Student: Which surface of the target does this binder cover?

Tutor: It covers a strand, a neighbouring helix and the adjoining loops on the POTRA domain of DivIB, a cell division protein from Staphylococcus aureus. All structures and binding outcomes here are computed predictions, not measurements.

Student: The target sequence is: SKIAHVNINGNNHVSTSKINKVLGVKNDSRMYTFSKKNAINDLEENPLIKSVEIHKQLPNTLNVDITEN

The starting binder, a nanobody, is: EVQLVESGGRLVRTGGSLRLSCAASGDTVSNYVMGWFRQAPGKEREVVAEIYPIPNTTWHADFVKGRFTISRDNAKNTVYLQMNSLKPEDTAVYYCAAREDFDDPDSYDHWGQGTQVTVSS

The two are predicted to dock like this:
């Protein structure tokens, strides 16, 4: 399935726009090929982010939970 | 210029559910980051949730996560806030807002007039 929804939570100081851009989900992005590991690593390069969890919610949703420092 | 009119606010009991609507005219909601804000008596206005047009990305404040869901219906040019498991602390005037600048969360400059939600014990 294509990724249709991205839910971003837990960020208060890091903007949702910045997180969204790093995630890079496009119209042709698919649930089974989206790399959670790469996305988490990229997001955690931001020093304001302590940790990131990404959970795939079938059929078409990514849940992204941010913990800030 | 987009104009926003909220509706759906009413008195509900604790634990109840309510859906707010934000009808837009003059422009399409898909050109904006759309947000729901709330302001309780004596408190500062606070952002509740946002929805981006591309991708269809949402953000919810921690105090409503899991209970409230923002959504958009482009065909009806309307944004919704589904509110479940309501608490007395959710009592507030709820505002719909729009910003053209996707990168500046402080740039909301189009506002509705608000709809009152009251949650009784």
């Amino acid at each position: 399935s294509k990724i249709a929804h991205v839910n971003i939570n837990g960020n208060n100081h890091v903007s949702t726009s910045k997180i969204n851009k790093v995630l890079g989900v496009k119209n042709d992005s698919r649930m089974y090929t989206f790399s959670k590991k790469n996305a988490i690593n990229d997001l955690e390069e931001n020093p304001l982010i302590k940790s990131v969890e990404i959970h795939k919610q079938l059929p078409n949703t990514l849940n992204v939970d941010i913990t800030e420092n | 210029e987009v104009q926003l009119v909220e509706s759906g606010g009413r008195l509900v009991r604790t634990g109840g559910s309510l859906r707010l609507s934000c009808a837009a005219s003059g422009d399409t909601v898909s050109n904006y980051v759309m947000g729901w804000f709330r302001q309780a008596p004596g408190k500062e206005r606070e952002v509740v949730a946002e929805i981006y047009p591309i991708p269809n990305t949402t953000w919810h404040a921690d105090f409503v996560k899991g209970r409230f869901t923002i959504s958009r219906d482009n065909a009806k040019n309307t944004v919704y806030l589904q509110m479940n498991s309501l608490k007395p602390e959710d009592t507030a005037v709820y505002y719909c807002a729009a910003r053209e600048d996707f990168d500046d969360p402080d740039s909301y400059d189009h506002w509705g007039q608000g709809t009152q939600v009251t949650v009784s014990s």

With each chain numbered sequentially, not by an antibody scheme, how do they meet?

Tutor: The binder's CDR2 pairs backbone to backbone with the target strand at V6 and I8, and also reaches the helix. CDR3 meets target S17 and K21, while framework K65 forms a salt bridge with target D65. Each candidate is made from, and compared with, the best design so far, the incumbent.

Student: Is it true that P55V, in CDR2, would leave binding unaffected?

Tutor: No, predicted binding rises, and this candidate becomes the incumbent. Proline only grazes target V25, whereas valine nestles against I3, A4, V25 and K26. That nonpolar packing seems to outweigh the loss of a backbone hydrogen bond between binder N56 and target V6.

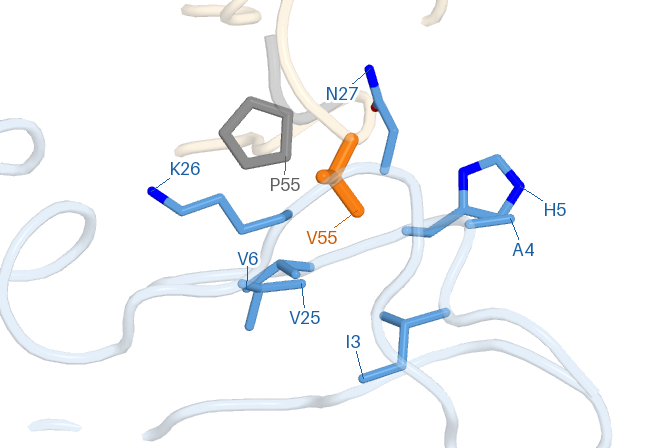
P55V is shown with the old side chain in gray, the new one in orange, and target residues including I3, A4, V25 and K26 in blue. The close-ups each come from a single predicted structure, whose polar contacts are dashed; the text counts only contacts that most of the models share.

Student: Is the binder worse than the incumbent after T58Y, in CDR2?

Tutor: Yes, it is predicted to bind worse. Tyrosine keeps the backbone pairing with target V6 and I8 and lies against H5, V6 and N7, but gives up threonine's hydrogen bond to N7. That bond may matter more than the added packing, even with binder N56 regaining its strand contacts.

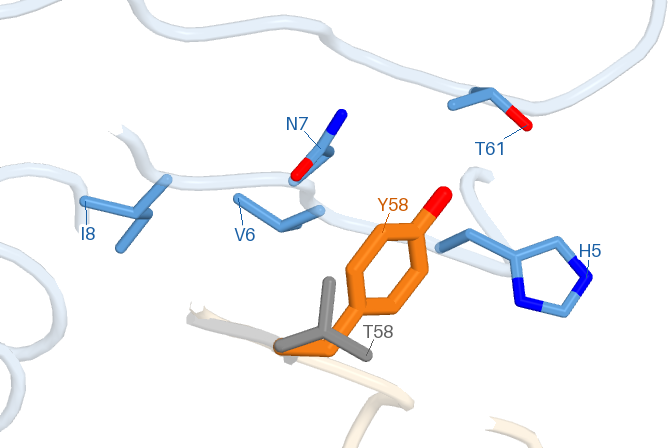
T58Y is shown beside target H5, V6, N7 and I8.

Student: Does W59I, also in CDR2, improve binding, or is it a liability?

Tutor: It's a severe predicted liability. Tryptophan hydrogen-bonds to target N11, including its backbone, and rests on T16. The variant has no reliable modelled placement, plausibly because isoleucine offers neither the ring's hydrogen-bond donor nor its broad face.

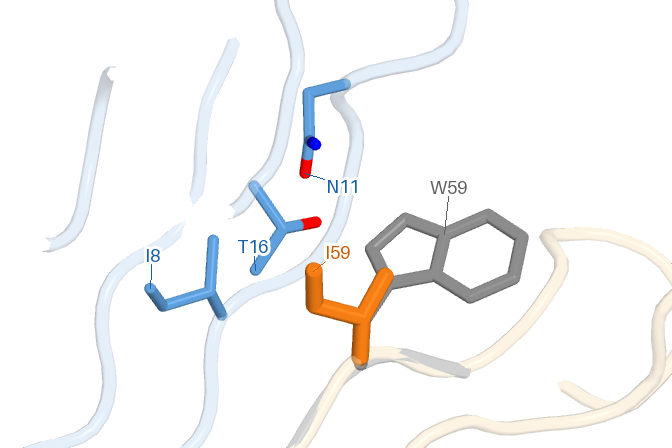
W59I is laid onto the earlier design's pose near target I8, N11 and T16.

Student: Would the CDR2 mutation N56L leave binding unchanged?

Tutor: No, binding is expected to drop. Asparagine only brushes target A4, H5 and V6. Leucine settles against H5, but binder V55 loses its packing with target A4, so the new contact may come at the expense of a better one.

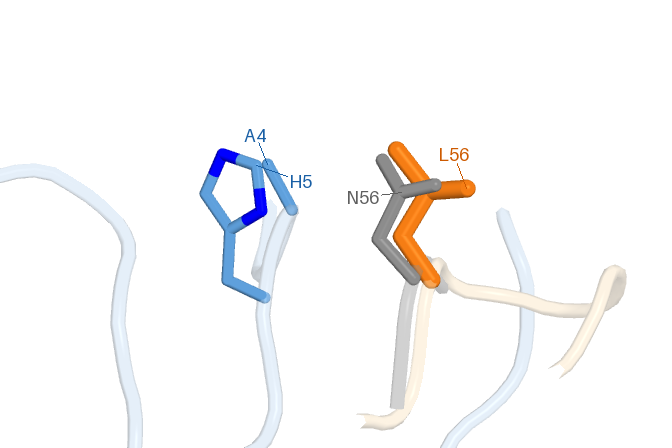
N56L appears next to target A4 and H5.

Student: Is the binder worse with T58Y and the CDR3 mutation F102D together?

Tutor: No, predicted binding is about the same, and the incumbent stays. Y58 again trades the hydrogen bond to target N7 for packing. F102 skims target S17, and D102 skims S17 and K21. Binder Y52 and N56 gain contacts, while V55 loses target I3 and binder K65 loses its salt bridge. Since T58Y alone is worse, F102D appears to compensate, perhaps through its negative charge near target K21.

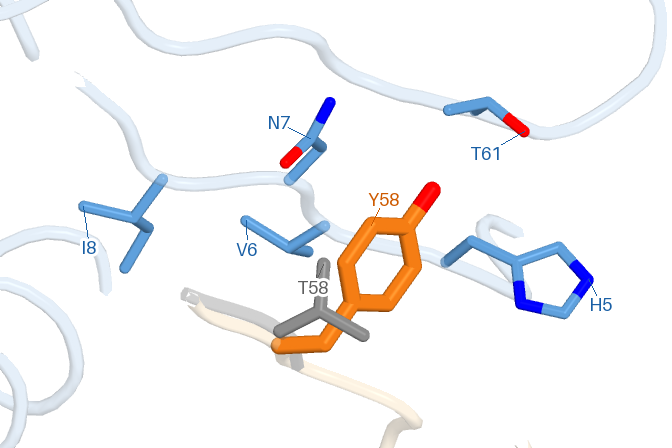
T58Y is drawn with target H5, V6, N7 and I8.

Student: Does T57W, in CDR2, help or hurt?

Tutor: It hurts predicted binding badly. Threonine fits against target V6, I8 and N20 and hydrogen-bonds to N20. No convincing complex emerges with tryptophan, which is probably too large for this spot between strand and helix.

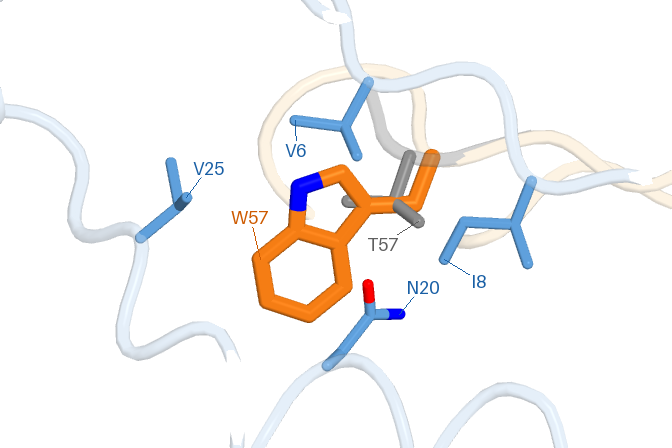
T57W is shown among target V6, I8, N20 and V25.

Student: Is it true that V55Y would make no difference?

Tutor: No, computed binding falls sharply, and the binder's placement becomes uncertain. The niche that valine fills among target I3, A4, V25 and K26 likely cannot take a long aromatic side chain.

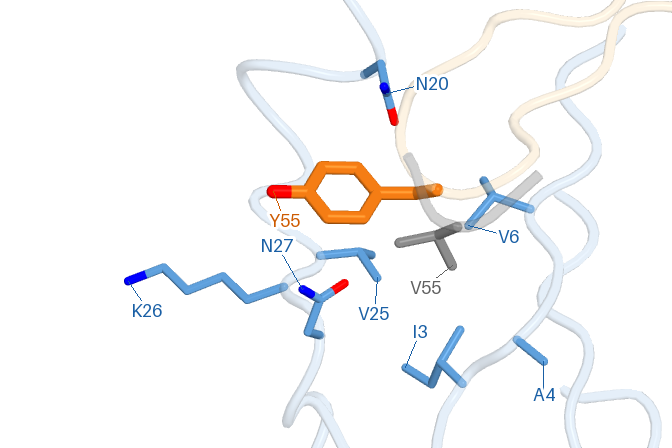
V55Y appears with target I3, A4, V25 and K26.

Student: Is the binder worse than the incumbent after Y52T, in CDR2?

Tutor: Yes, far worse in the prediction. Tyrosine lies on target T16 and S17 and hydrogen-bonds to the S17 backbone. The variant has no dependable structure to inspect, but threonine may be too short to reach the helix.

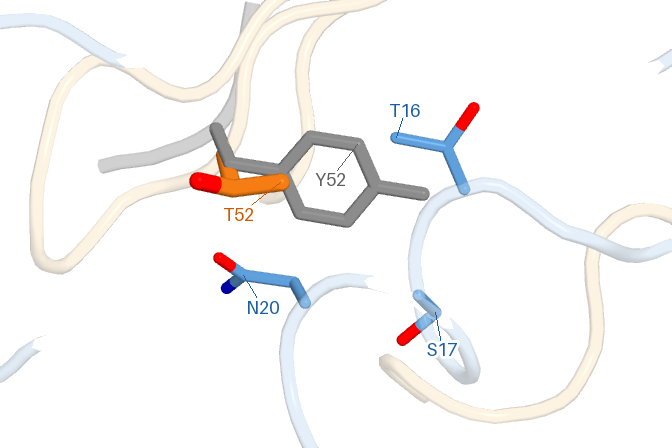
Y52T is shown beside target T16, S17 and N20.

Student: Are Y52K and T57N together an improvement or a liability?

Tutor: They're a large predicted liability, leaving no trustworthy binding geometry. Lysine replaces the ring resting on target T16 and S17, and asparagine removes threonine's methyl group near target V6 and I8. Both could weaken nonpolar packing, but their effects cannot be separated.

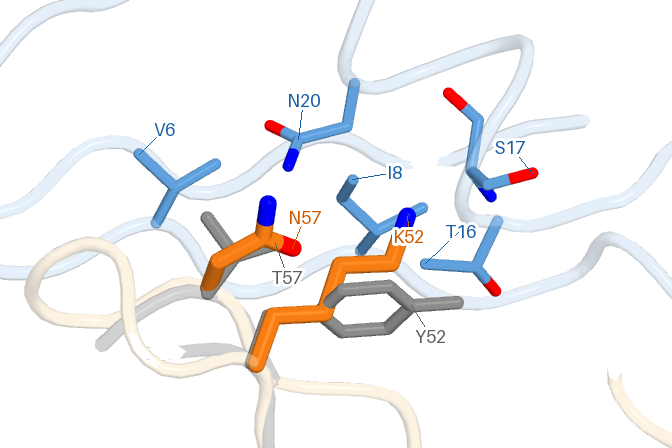
T57N and Y52K are laid onto the earlier design's pose near target V6, I8, T16, S17 and N20.

Student: Would V55A leave binding as it is?

Tutor: No, modelled binding drops. Alanine's backbone hydrogen-bonds to target V6 and N27, and binder N56 gains a bond to the backbone of target A4. These apparently cannot replace valine's packing against target I3, A4, V25 and K26.

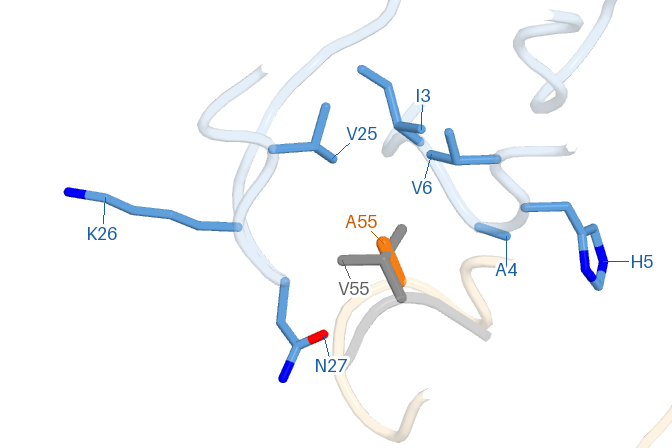
V55A is drawn with target I3, A4, V6, V25, K26 and N27.

Student: Is a candidate with N56A and the CDR3 mutation D103N worse than the incumbent?

Tutor: Yes, it is expected to bind far worse, and it cannot be placed with confidence. Binder N56 touches the target only lightly, whereas D103 forms a salt bridge with target K21. Losing that charge is a plausible cause, though neither mutation is tested alone.

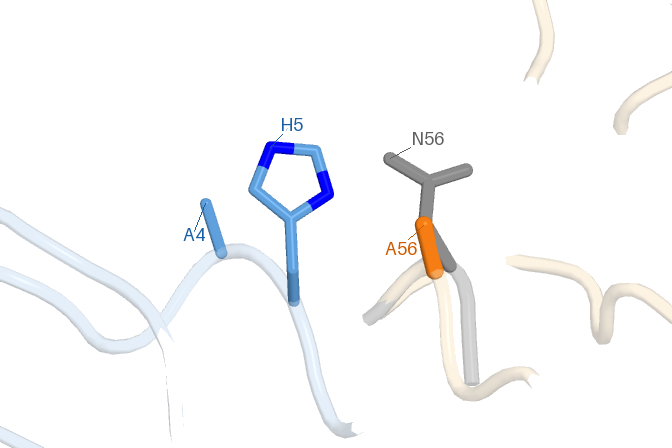
N56A is shown near target A4 and H5.

Student: Do Y52L and F102D together improve binding, or are they a liability?

Tutor: They improve predicted binding, and both enter the incumbent. Leucine gives up tyrosine's contacts with target S17 and sits against T16 and N20. D102 only skirts target S15, S17 and K21, where phenylalanine grazes S17. Binder D101 also gains a hydrogen bond to target S17, and binder P105 meets target S15. CDR3 may be settling better on the helix, but the credit belongs to the pair.

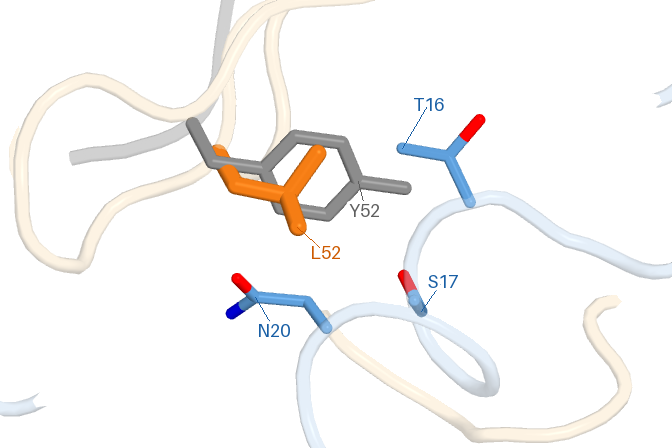
Y52L appears beside target T16, S17 and N20.

Student: Is it true that L52F with D104I, in CDR3, would leave binding unaffected?

Tutor: No, predicted binding drops. Phenylalanine contacts target T16 and S17 instead of leucine's T16 and N20. Isoleucine forfeits D104's salt bridge with target K18 and finds no lasting contact, while binder P105 leaves target S15. Either mutation could be responsible.

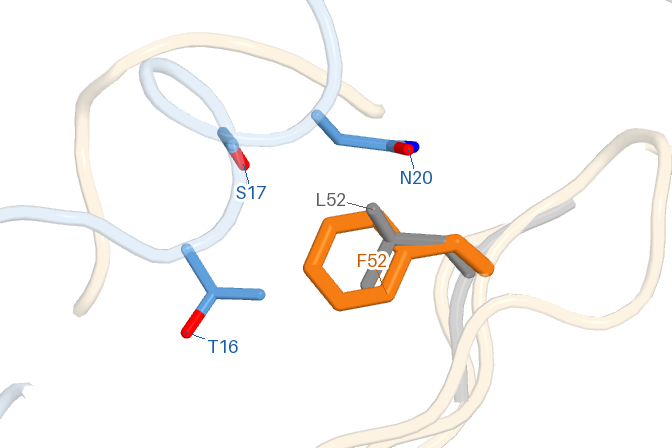
L52F is drawn with target T16, S17 and N20.

Student: Is the binder worse after P105S, in CDR3?

Tutor: Yes, it binds worse in the prediction. Proline rests against target S15, while serine makes no consistent contact. Proline's rigid ring may also help hold the loop in shape.

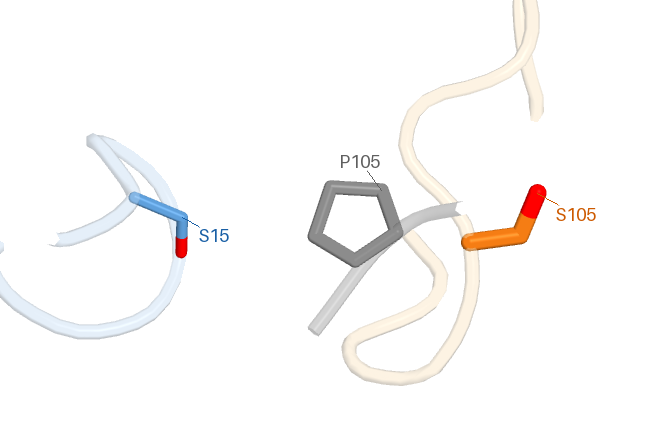
P105S is shown next to target S15.

Student: Does V55T help binding or hinder it?

Tutor: It greatly hinders predicted binding. Threonine resembles valine in shape, yet keeps none of its hold on target I3, A4, V25 and K26, which suggests that the niche disfavors a hydroxyl in place of a methyl. Binder T58 and H60 gain hydrogen bonds to the strand, but CDR3 loses D103's salt bridge to target K21 and P105's contact with target S15.

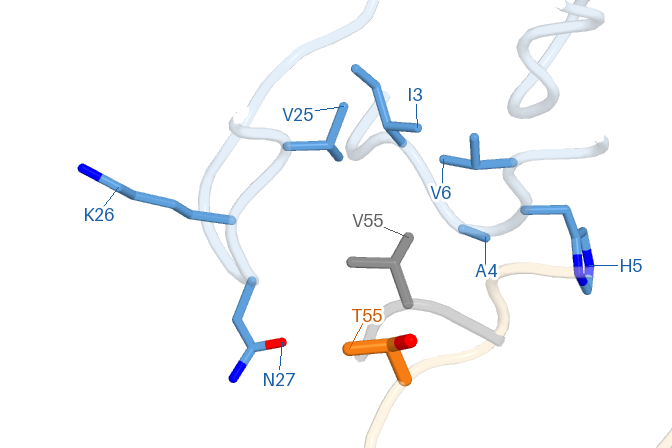
V55T appears among target I3, A4, V25 and K26.

Student: Would R99Y, in CDR3, leave binding unchanged?

Tutor: No, computed binding falls steeply. Arginine hydrogen-bonds to target S17, which tyrosine hardly reaches, and binder D103 loses its salt bridge with target K21. Arginine may therefore also help organize this acidic loop.

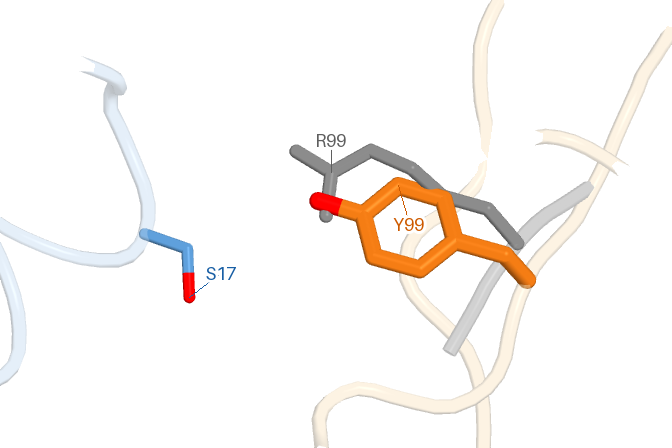
R99Y is shown beside target S17.

Student: Is the binder worse than the incumbent after V55D?

Tutor: Yes, predicted binding is far worse, with no credible docked arrangement. Where valine packs among target I3, A4, V25 and K26, aspartate would probably bury a charge at a cost that the nearby lysine cannot repay.

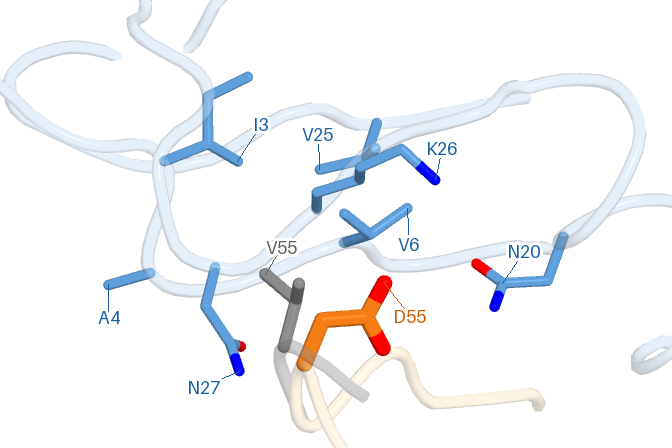
V55D is laid onto the earlier design's pose near target I3, A4, V25 and K26.

Student: Does D103E improve binding, or is it a liability?

Tutor: It improves predicted binding and is carried forward. Glutamate keeps aspartate's backbone hydrogen bond to target S15 and its packing and salt bridge with K21, and adds packing against K18. The extra methylene seems to extend its reach along the helix while preserving the charge.

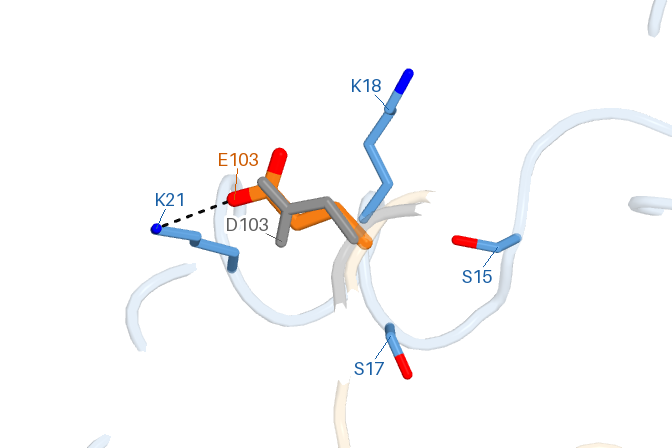
D103E is drawn with target S15, S17, K18 and K21.

Student: Which design is best overall?

Tutor: The one carrying Y52L, P55V, F102D and D103E, which has a confidently modelled interface and is predicted to bind far better than the start. Its sequence is: EVQLVESGGRLVRTGGSLRLSCAASGDTVSNYVMGWFRQAPGKEREVVAEILPIVNTTWHADFVKGRFTISRDNAKNTVYLQMNSLKPEDTAVYYCAAREDDEDPDSYDHWGQGTQVTVSS

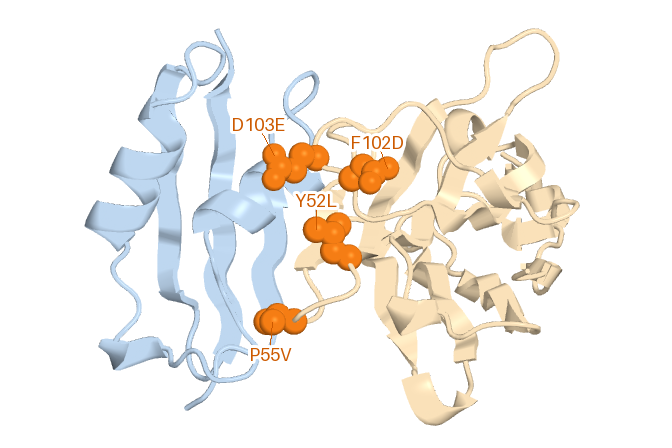
The whole final complex is shown with the target pale blue, the binder pale orange and the side chains that differ from the start as orange spheres.

Student: So what does this target want from a binder?

Tutor: In CDR2, the predictions favor a compact, nonpolar valine at 55 against target I3, A4, V25 and K26. They favor threonines at 57 and 58, hydrogen-bonding to target N20 and N7 while the backbone of 58 pairs with the strand, and tryptophan at 59 to span target N11 and T16. Leucine at 52 suits the helix, at least alongside aspartate at 102.

In CDR3, they favor acidic side chains at 103 and 104 facing target K21 and K18, with glutamate preferred at 103. Binder R99 and D101 hydrogen-bond to target S17, binder P105 rests on target S15, and framework K65 pairs with target D65.

The predictions argue against a tiny, bulky, polar or charged residue at 55, leucine at 56, large aromatics at 57 or 58, and a short polar residue at 52. They also discourage giving up the contacts of W59, R99 and P105, or the negative charges facing the helix lysines, though the evidence on those charges comes from paired mutations.